# Side-chain requirements of a minibinder against a Thermaceae response regulatory domain

A phenylalanine on one of the target's helices was the most distinctive residue of the binding site. It lay in a nonpolar patch bordered by two loops, one carrying adjacent aspartates and the other offering backbone hydrogen bonds. The target was a response regulatory domain-containing protein from Thermaceae, possibly a single domain of it, and the binder was a 94-residue minibinder. All structures and changes in binding were predicted by computation, and none was confirmed by measurement.

Target sequence: MPRILVIDDDPGVVNFLRRGLSLEGFEVWTATEGLAGLEVFEQVEPHLVILDRRLVGMGGLEVLERLRAAHPQVPVVLLSGSDPKPGEQVNPDVTYLVKPVNFDILISTIRSLLQGRGSNAT

Starting binder: PLSDAELAELVAEQLEPEFRRVARERFGVRNLRVEPFMISSRPEDSGRITVYYMLEDEDAPDRAWFARVDYDLRERRATRVRIYDADDELRAVL

Modelled complex:
């Protein structure tokens, strides 16, 4: 059963994703702060991370940087309130979804990322 | 066809008076911020969507609720509106 870590400080988002992803056949862990999310990551070793770009304290892009330094192969879906701004560096190895997130697209995105990673990639 | 963001705004505009009324009457909120965060649809339930909103008290930022809105695209109306607090407890039905 694929393990998903959700890092988002918004309780509505966290509650929805925990329930919704569990019904879709995923095991779900959550964290409401970036540093706590990194600690959960090391304990759980999730197959995919859903990460909010805006977090109190350690922001989502800093969390992403740390994840890439330690676990460059783990897929990350970054949730944002807006498209990347002009001139903003966009990481080509990260999937970006803009809020409001379509849940069916999120699920298909997660499954595509996990299938591509786990089938024949290495 | 409307984007998911446009649909969420259209639905919120229809419900804004009720969101503001319930927020004031039930939660004591004078300045309500409504922000969509998730939308879903089900293929077997043609013409229906669910939109999720964060409802925040702008005067007290640690006070927030979320609303689940079931909306009928054919009839262009909300068919079910439920508001939950941060502990996922149902607090209102519209």
């Amino acid at each position: 059963m694929p393990r998903i870590l959700v890092i988002d400080d918004d309780p509505g988002v966290v509650n929805f994703l925990r329930r919704g992803l569990s019904l879709e056949g995923f095991e779900v862990w959550t964290a409401t702060e970036g540093l706590a999310g990194l600690e959960v990551f090391e304990q759980v070793e999730p197959h995919l991370v859903i990460l909010d770009r805006r977090l109190v304290g350690m922001g989502g892009l800093e969390v992403l940087e740390r994840l890439r330094a330690a676990h460059p192969q783990v897929p990350v879906v970054l949730l944002s309130g807006s498209d990347p701004k002009p001139g903003e560096q966009v990481n080509p190895d990260v999937t970006y979804l803009v809020k409001p997130v379509n849940f069916d697209i999120l699920i298909s995105t997660i499954r595509s990322l996990l299938q591509g990673r786990g089938s024949n990639a290495t | 066809p409307l984007s998911d963001a446009e649909l969420a705004e259209l639905v919120a505009e229809q419900l804004e008076p009720e969101f503001r009324r319930v927020a004031r009457e039930r939660f004591g909120v004078r300045n309500l911020r409504v922000e969509p965060f998730m939308i879903s649809s089900r293929p077997e339930d043609s013409g229906r969507i669910t939109v999720y909103y964060m409802l925040e008290d702008e005067d007290a930022p640690d006070r927030a609720w979320f609303a689940r809105v079931d909306y009928d695209l054919r009839e262009r109306r909300a068919t079910r509106v439920r508001i939950y607090d941060a502990d996922d407890e149902l607090r209102a039905v519209l």

Initially, the binder's first strand paired with target V101 and F103 through the backbones of F37 and I39, while binder M38 and Y52 rested against the helical phenylalanine, target F16. Each mutant was made from and compared with the baseline, the best design up to that point. Residues below belong to the binder unless assigned to the target.

## 1. A64->K and R82->E

This pair was flagged as a predicted gain in affinity. On the third strand, A64 had made no steady target contact, whereas K64 formed a salt bridge with target D10. Position 82, on the fourth strand, stayed out of contact. Charge pairing with the acidic loop was a plausible cause, although neither mutation was tested alone. Both were carried forward.

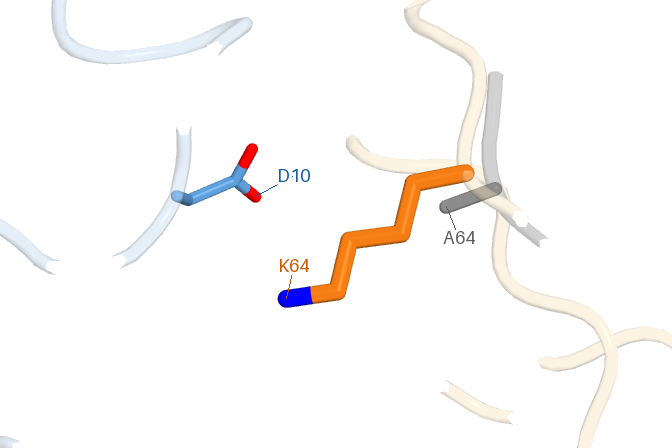
A64->K beside target D10, with the old side chain in gray, the new one in orange and the target residue in blue. Each close-up shows one of several predicted models, with close polar atoms joined by dashes; the description keeps to bonds found in a majority of the models.

## 2. D4->E, P36->Q and D88->S

Introducing these mutations sharply lowered predicted affinity. In the baseline, D4 on the first helix hydrogen-bonded to target N102, P36 on the first strand lay against target P100, and loop residue D88 formed a salt bridge with target R19. The mutant could not be placed reliably and was discarded. Losing the fit between the proline rings may have mattered, but was not isolated.

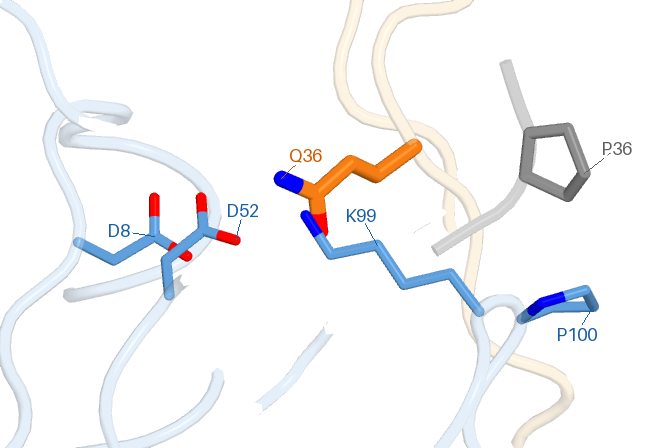
P36->Q laid onto the earlier design's pose, with target D8, D52, K99 and P100.

## 3. S46->P

According to the model, S46->P probably did not alter affinity. Neither residue at this loop position made lasting contact with the target, so the stiffer backbone was apparently tolerated without benefit. The baseline kept serine.

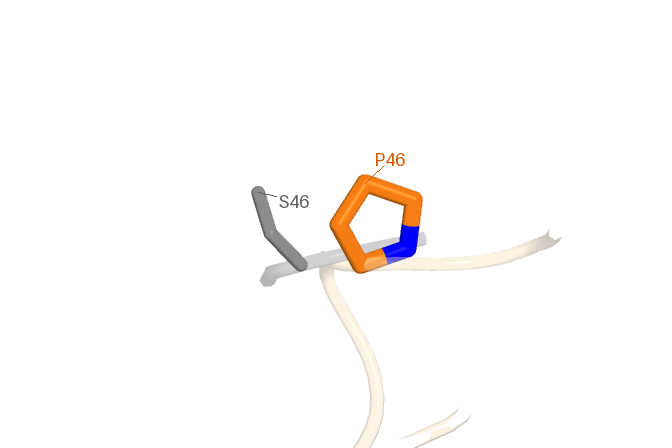
S46->P, with no target residue near enough to draw.

## 4. I39->V

Predicted binding improved after I39->V. The first-strand backbone bonds to target V101 and F103 persisted, while packing moved from target N102 to P100. Elsewhere, A5 gained contact with target P100, and F37 with target L17 and L79. Valine retains the branching that suits a strand but is one carbon smaller, which may have let the binder settle closer. The mutation entered the baseline.

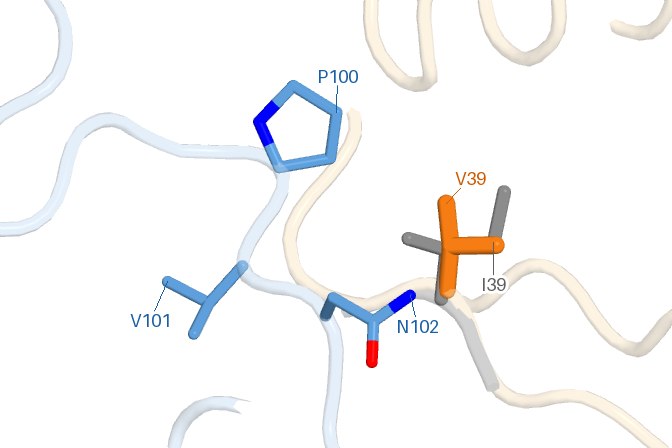
I39->V with target P100, V101 and N102.

## 5. S40->D

Against the baseline, S40->D was computed to be far worse. S40, on the first strand, had only grazed target F103, and the mutant yielded no dependable bound arrangement. Repulsion from nearby target D104 was a reasonable inference, though no modelled contact established it. Serine was retained.

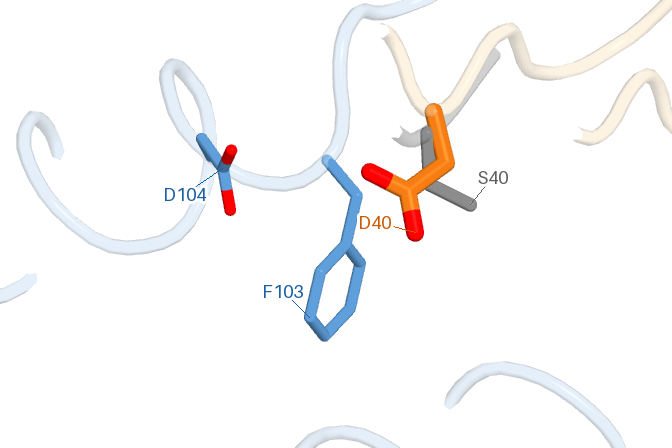
S40->D laid onto the earlier design's pose, with target F103 and D104.

## 6. K64->R

K64->R registered as a large predicted loss of affinity. In this baseline K64 lay against target D10; arginine formed a salt bridge there, while M38 lost contact with target N102. The bulkier side chain may have shifted the binder, but these contacts did not explain so large a loss. Lysine stayed.

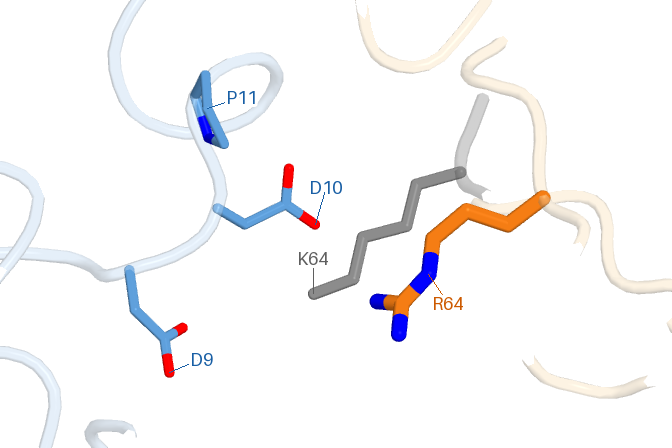
K64->R with target D9, D10 and P11.

## 7. T50->A, M54->S and Y84->H

Together, these mutations raised predicted affinity. On the second strand, M54 had pressed against target D10 and V13, whereas S54 hydrogen-bonded to D10. Strand positions 50 and 84 had no steady contact before or after. K64 and F66 gained packing against target P11, and F37 gained target G12 while losing target L17, L79 and K99. A small hydroxyl plausibly suited the carboxylate better than methionine had, although its contribution was not isolated. All three mutations were carried forward.

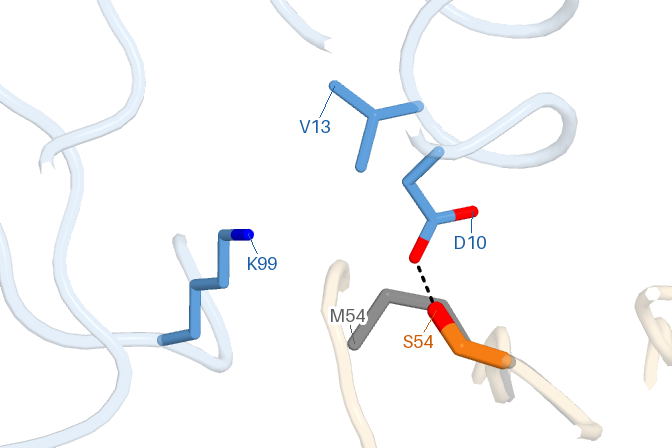
M54->S with target D10, V13 and K99.

## 8. D4->P

The model indicated that D4->P probably left affinity unchanged. This first-helix position exchanged a hydrogen bond to target N102 for packing against target P100 and N102, while V39 lost its contact with target P100. The gains and losses may have cancelled, and the baseline stood.

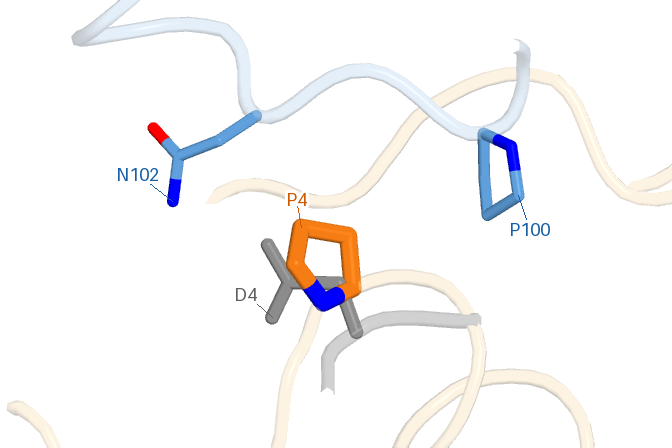
D4->P with target P100 and N102.

## 9. D4->P, E16->L and D45->P

Binding after these mutations was provisionally predicted to be unchanged. P4 repeated its exchange of a hydrogen bond for packing, and V39 again lost target P100. Position 16 in the first helix and position 45 in a loop stayed clear of the target, suggesting that their charges mattered little to binding. None was adopted.

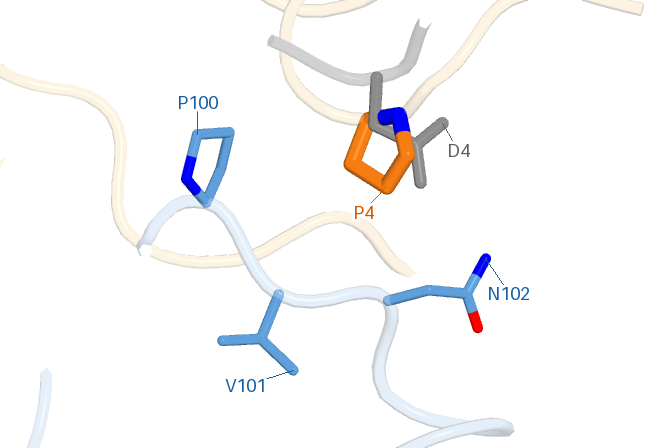
D4->P with target P100, V101 and N102.

## 10. F37->H, S54->G and A86->P

Relative to the baseline, this mutant was predicted to bind far more weakly. F37 had covered target G12, V13 and F16. Histidine kept the backbone bond to target V101 and the V13 contact, but left G12 and F16 and hydrogen-bonded to target D10. G54 lost serine's bond to that aspartate, and M38 lost target F103. Loop residue P86 preserved alanine's contacts with target P11 and N15. Reduced nonpolar packing was a likely cause, though no single mutation could be blamed. The mutant was dropped.

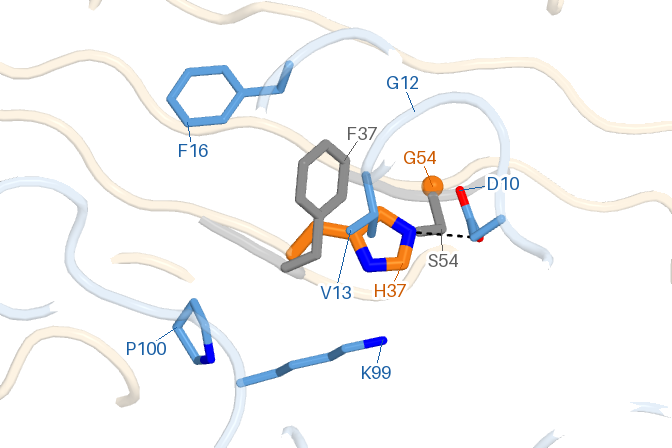
F37->H and S54->G with target D10, G12, V13, F16, K99 and P100.

## 11. Y52->F

Y52->F was marked as probably neutral for modelled affinity. Either ring at this second-strand position rested against target F16, which suggested that the hydroxyl was dispensable. Tyrosine remained in the baseline.

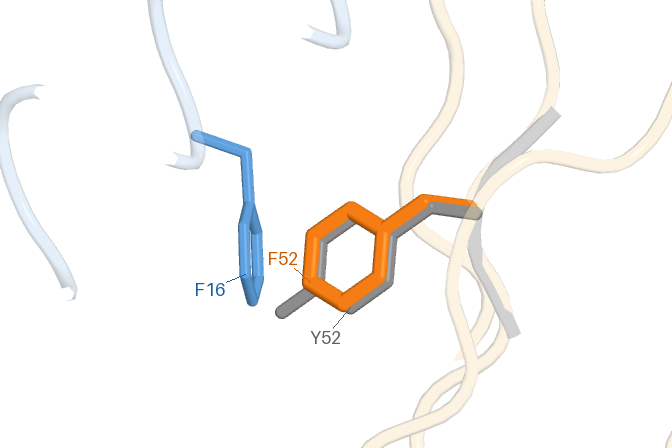
Y52->F with target F16.

## 12. E35->P

Introducing E35->P greatly lowered predicted affinity. E35 had no steady target contact, yet the mutant could not be positioned with confidence. Proline lacks an amide hydrogen and restricts the backbone, so placing it directly before P36 may have distorted the strand that paired with the target. It was not kept.

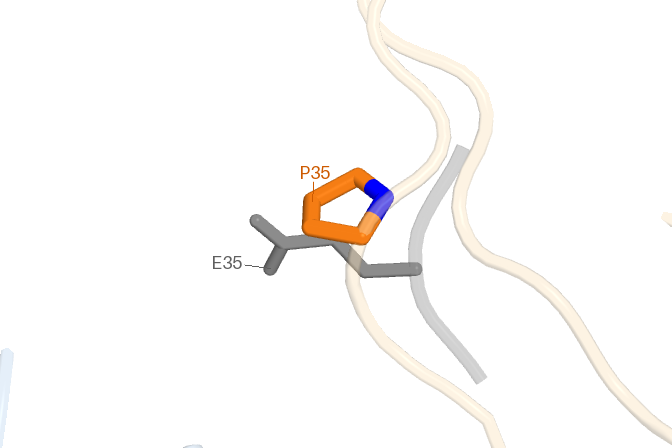
E35->P laid onto the earlier design's pose, with no target residue near enough to draw.

## 13. V39->T, K64->R and F66->Y

By the model's estimate, this combination probably did not alter affinity. T39, similar in shape to valine, kept the backbone pairing and the contact with target P100. R64 reproduced what lysine did in this baseline, forming a salt bridge with target D9 and touching target P11. On the third strand, Y66 retained target G12 but lost P11 and N15. The earlier penalty for arginine therefore seemed to depend on the surrounding sequence. The baseline was unchanged.

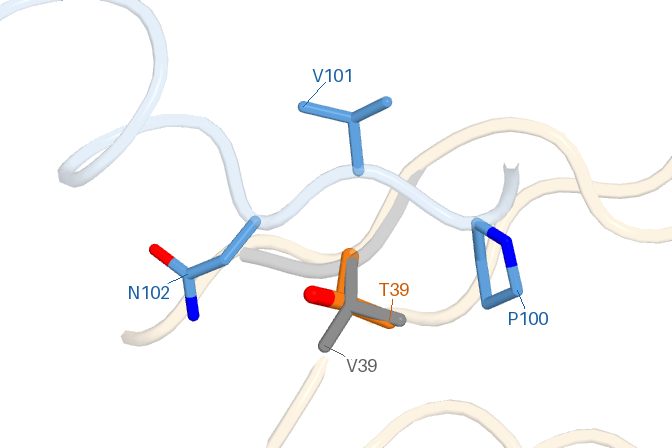
V39->T with target P100, V101 and N102.

## 14. D4->E and M38->L

Predicted binding was reduced after these mutations. E4 preserved the hydrogen bond to target N102 and added packing there. L38 kept target F16 and F103 but lost methionine's contact with target V101. Branched leucine may have fitted this nonpolar patch less well than flexible methionine, although a cost from E4 could not be excluded. Neither was retained.

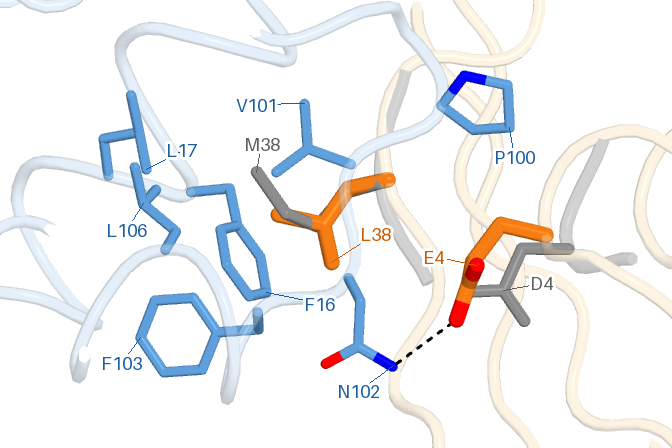
M38->L and D4->E with target F16, L17, P100, V101, N102, F103 and L106.

## 15. D88->L

Compared with the baseline, D88->L was computed to be worse. Both side chains lay against target N15, but with leucine the backbone of A86 lost its hydrogen bond to that asparagine. Aspartate may have held the loop in a shape better suited to this polar edge, and it was kept.

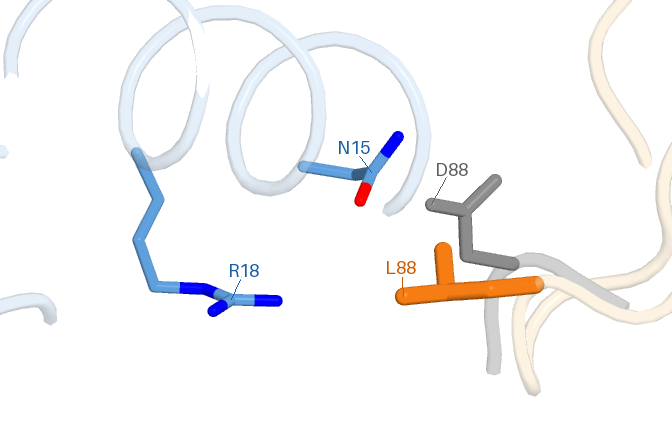
D88->L with target N15 and R18.

## 16. Y52->I and K64->Y

This pair was flagged for a large predicted loss of affinity. It removed both the ring that met target F16 and the charge that paired with target D9, and no credible complex emerged. Either mutation, or both, could have been responsible, and neither was carried forward.

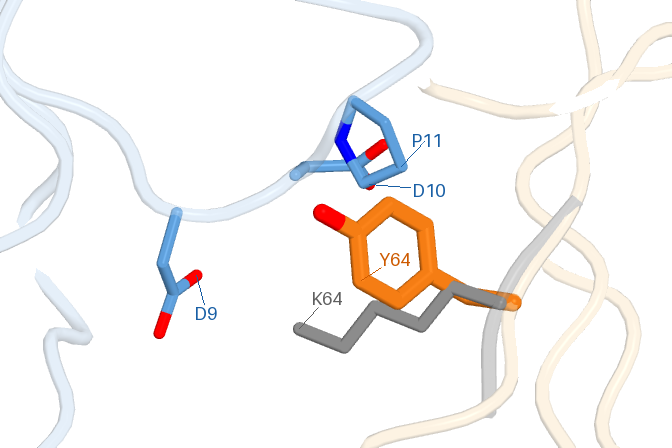
K64->Y laid onto the earlier design's pose, with target D9, D10 and P11.

## 17. S3->T and D45->P

Introducing these mutations preserved predicted affinity. Both lay in loops and made no persistent target contact in either form, consistent with the earlier tolerance of P45. The baseline was retained.

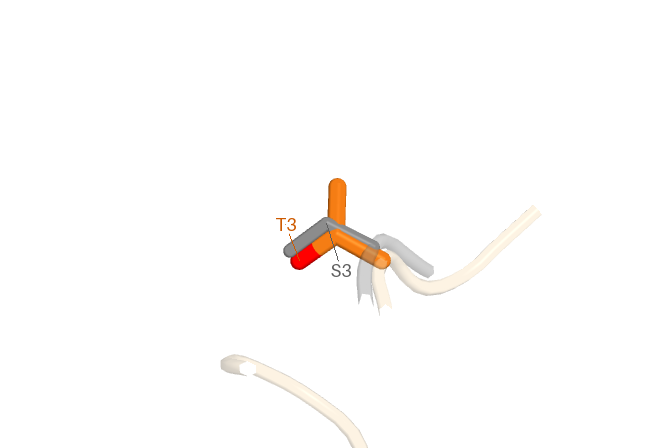
S3->T, with no target residue near enough to draw.

## 18. P36->L, S41->P and K64->M

According to the model, these mutations probably lowered affinity severely. P36 had rested on target P100, loop residue S41 had brushed target D104, and K64 had engaged target D9 and P11. The mutant had no reliable placement. Lost charge pairing and altered backbone geometry on either side of the pairing segment were possible causes that could not be separated. The mutant was set aside.

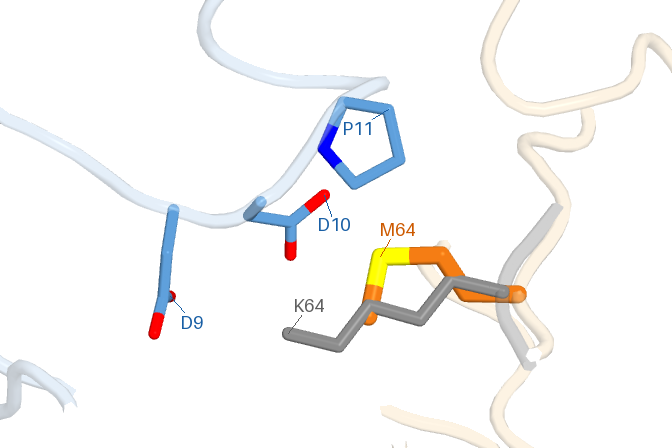
K64->M laid onto the earlier design's pose, with target D9, D10 and P11.

## 19. F66->Y

Modelled binding after F66->Y appeared unchanged. As in mutant 13, tyrosine kept contact with target G12 but gave up target P11 and N15, suggesting that those contacts of the ring contributed little. Phenylalanine was retained.

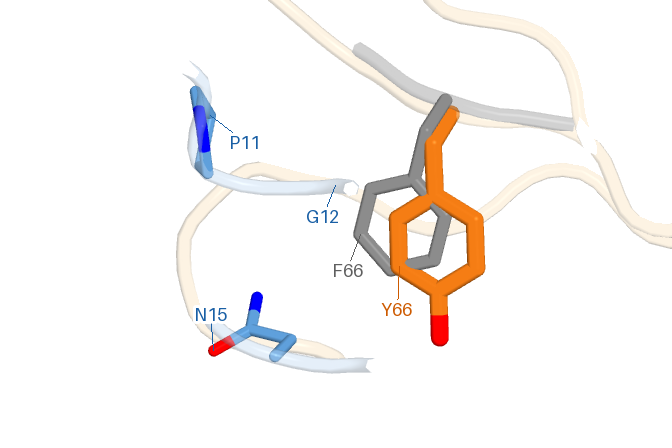
F66->Y with target P11, G12 and N15.

## The resulting design

The best design overall was mutant 7, which carried I39->V, T50->A, M54->S, A64->K, R82->E and Y84->H. It was predicted to bind far better than the starting binder, and its interface was modelled with confidence.

Final binder: PLSDAELAELVAEQLEPEFRRVARERFGVRNLRVEPFMVSSRPEDSGRIAVYYSLEDEDAPDRKWFARVDYDLRERRATRVEIHDADDELRAVL

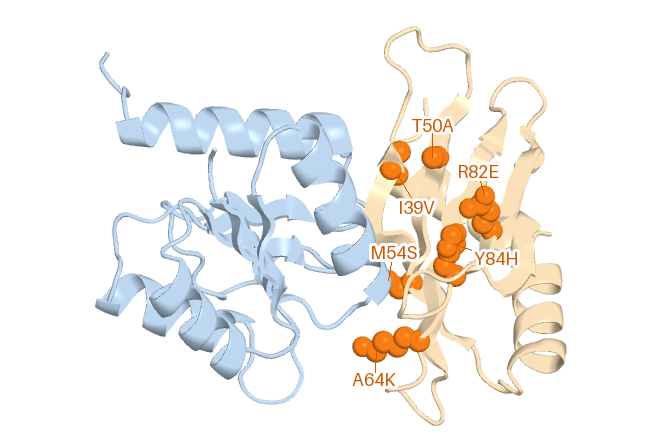
The whole final complex, with the target in pale blue, the binder in pale orange and side chains that differ from the start as orange spheres.

## What the target favored

The predictions favored a binder strand paired with the backbone of target V101 and F103. Along it, P36 met target P100, F37 and M38 supplied aromatic and flexible nonpolar packing around target F16, and position 39 did better with valine than isoleucine, with threonine tolerated in combination. Either tyrosine or phenylalanine served at position 52.

At the target's acidic D9 and D10, the favored design placed a small hydrogen-bond donor at position 54 and lysine at 64, though both arrived alongside other mutations. At the margins, either aromatic residue tested suited position 66, aspartate or proline suited position 4, and aspartate was preferred to leucine at 88.

The predictions argued against aspartate at position 40, near target D104, and proline at 35, while arginine at 64 was unreliable. Less directly, combined mutants warned against replacing P36, F37 or M38, removing the ring at 52, or losing the positive charge at 64.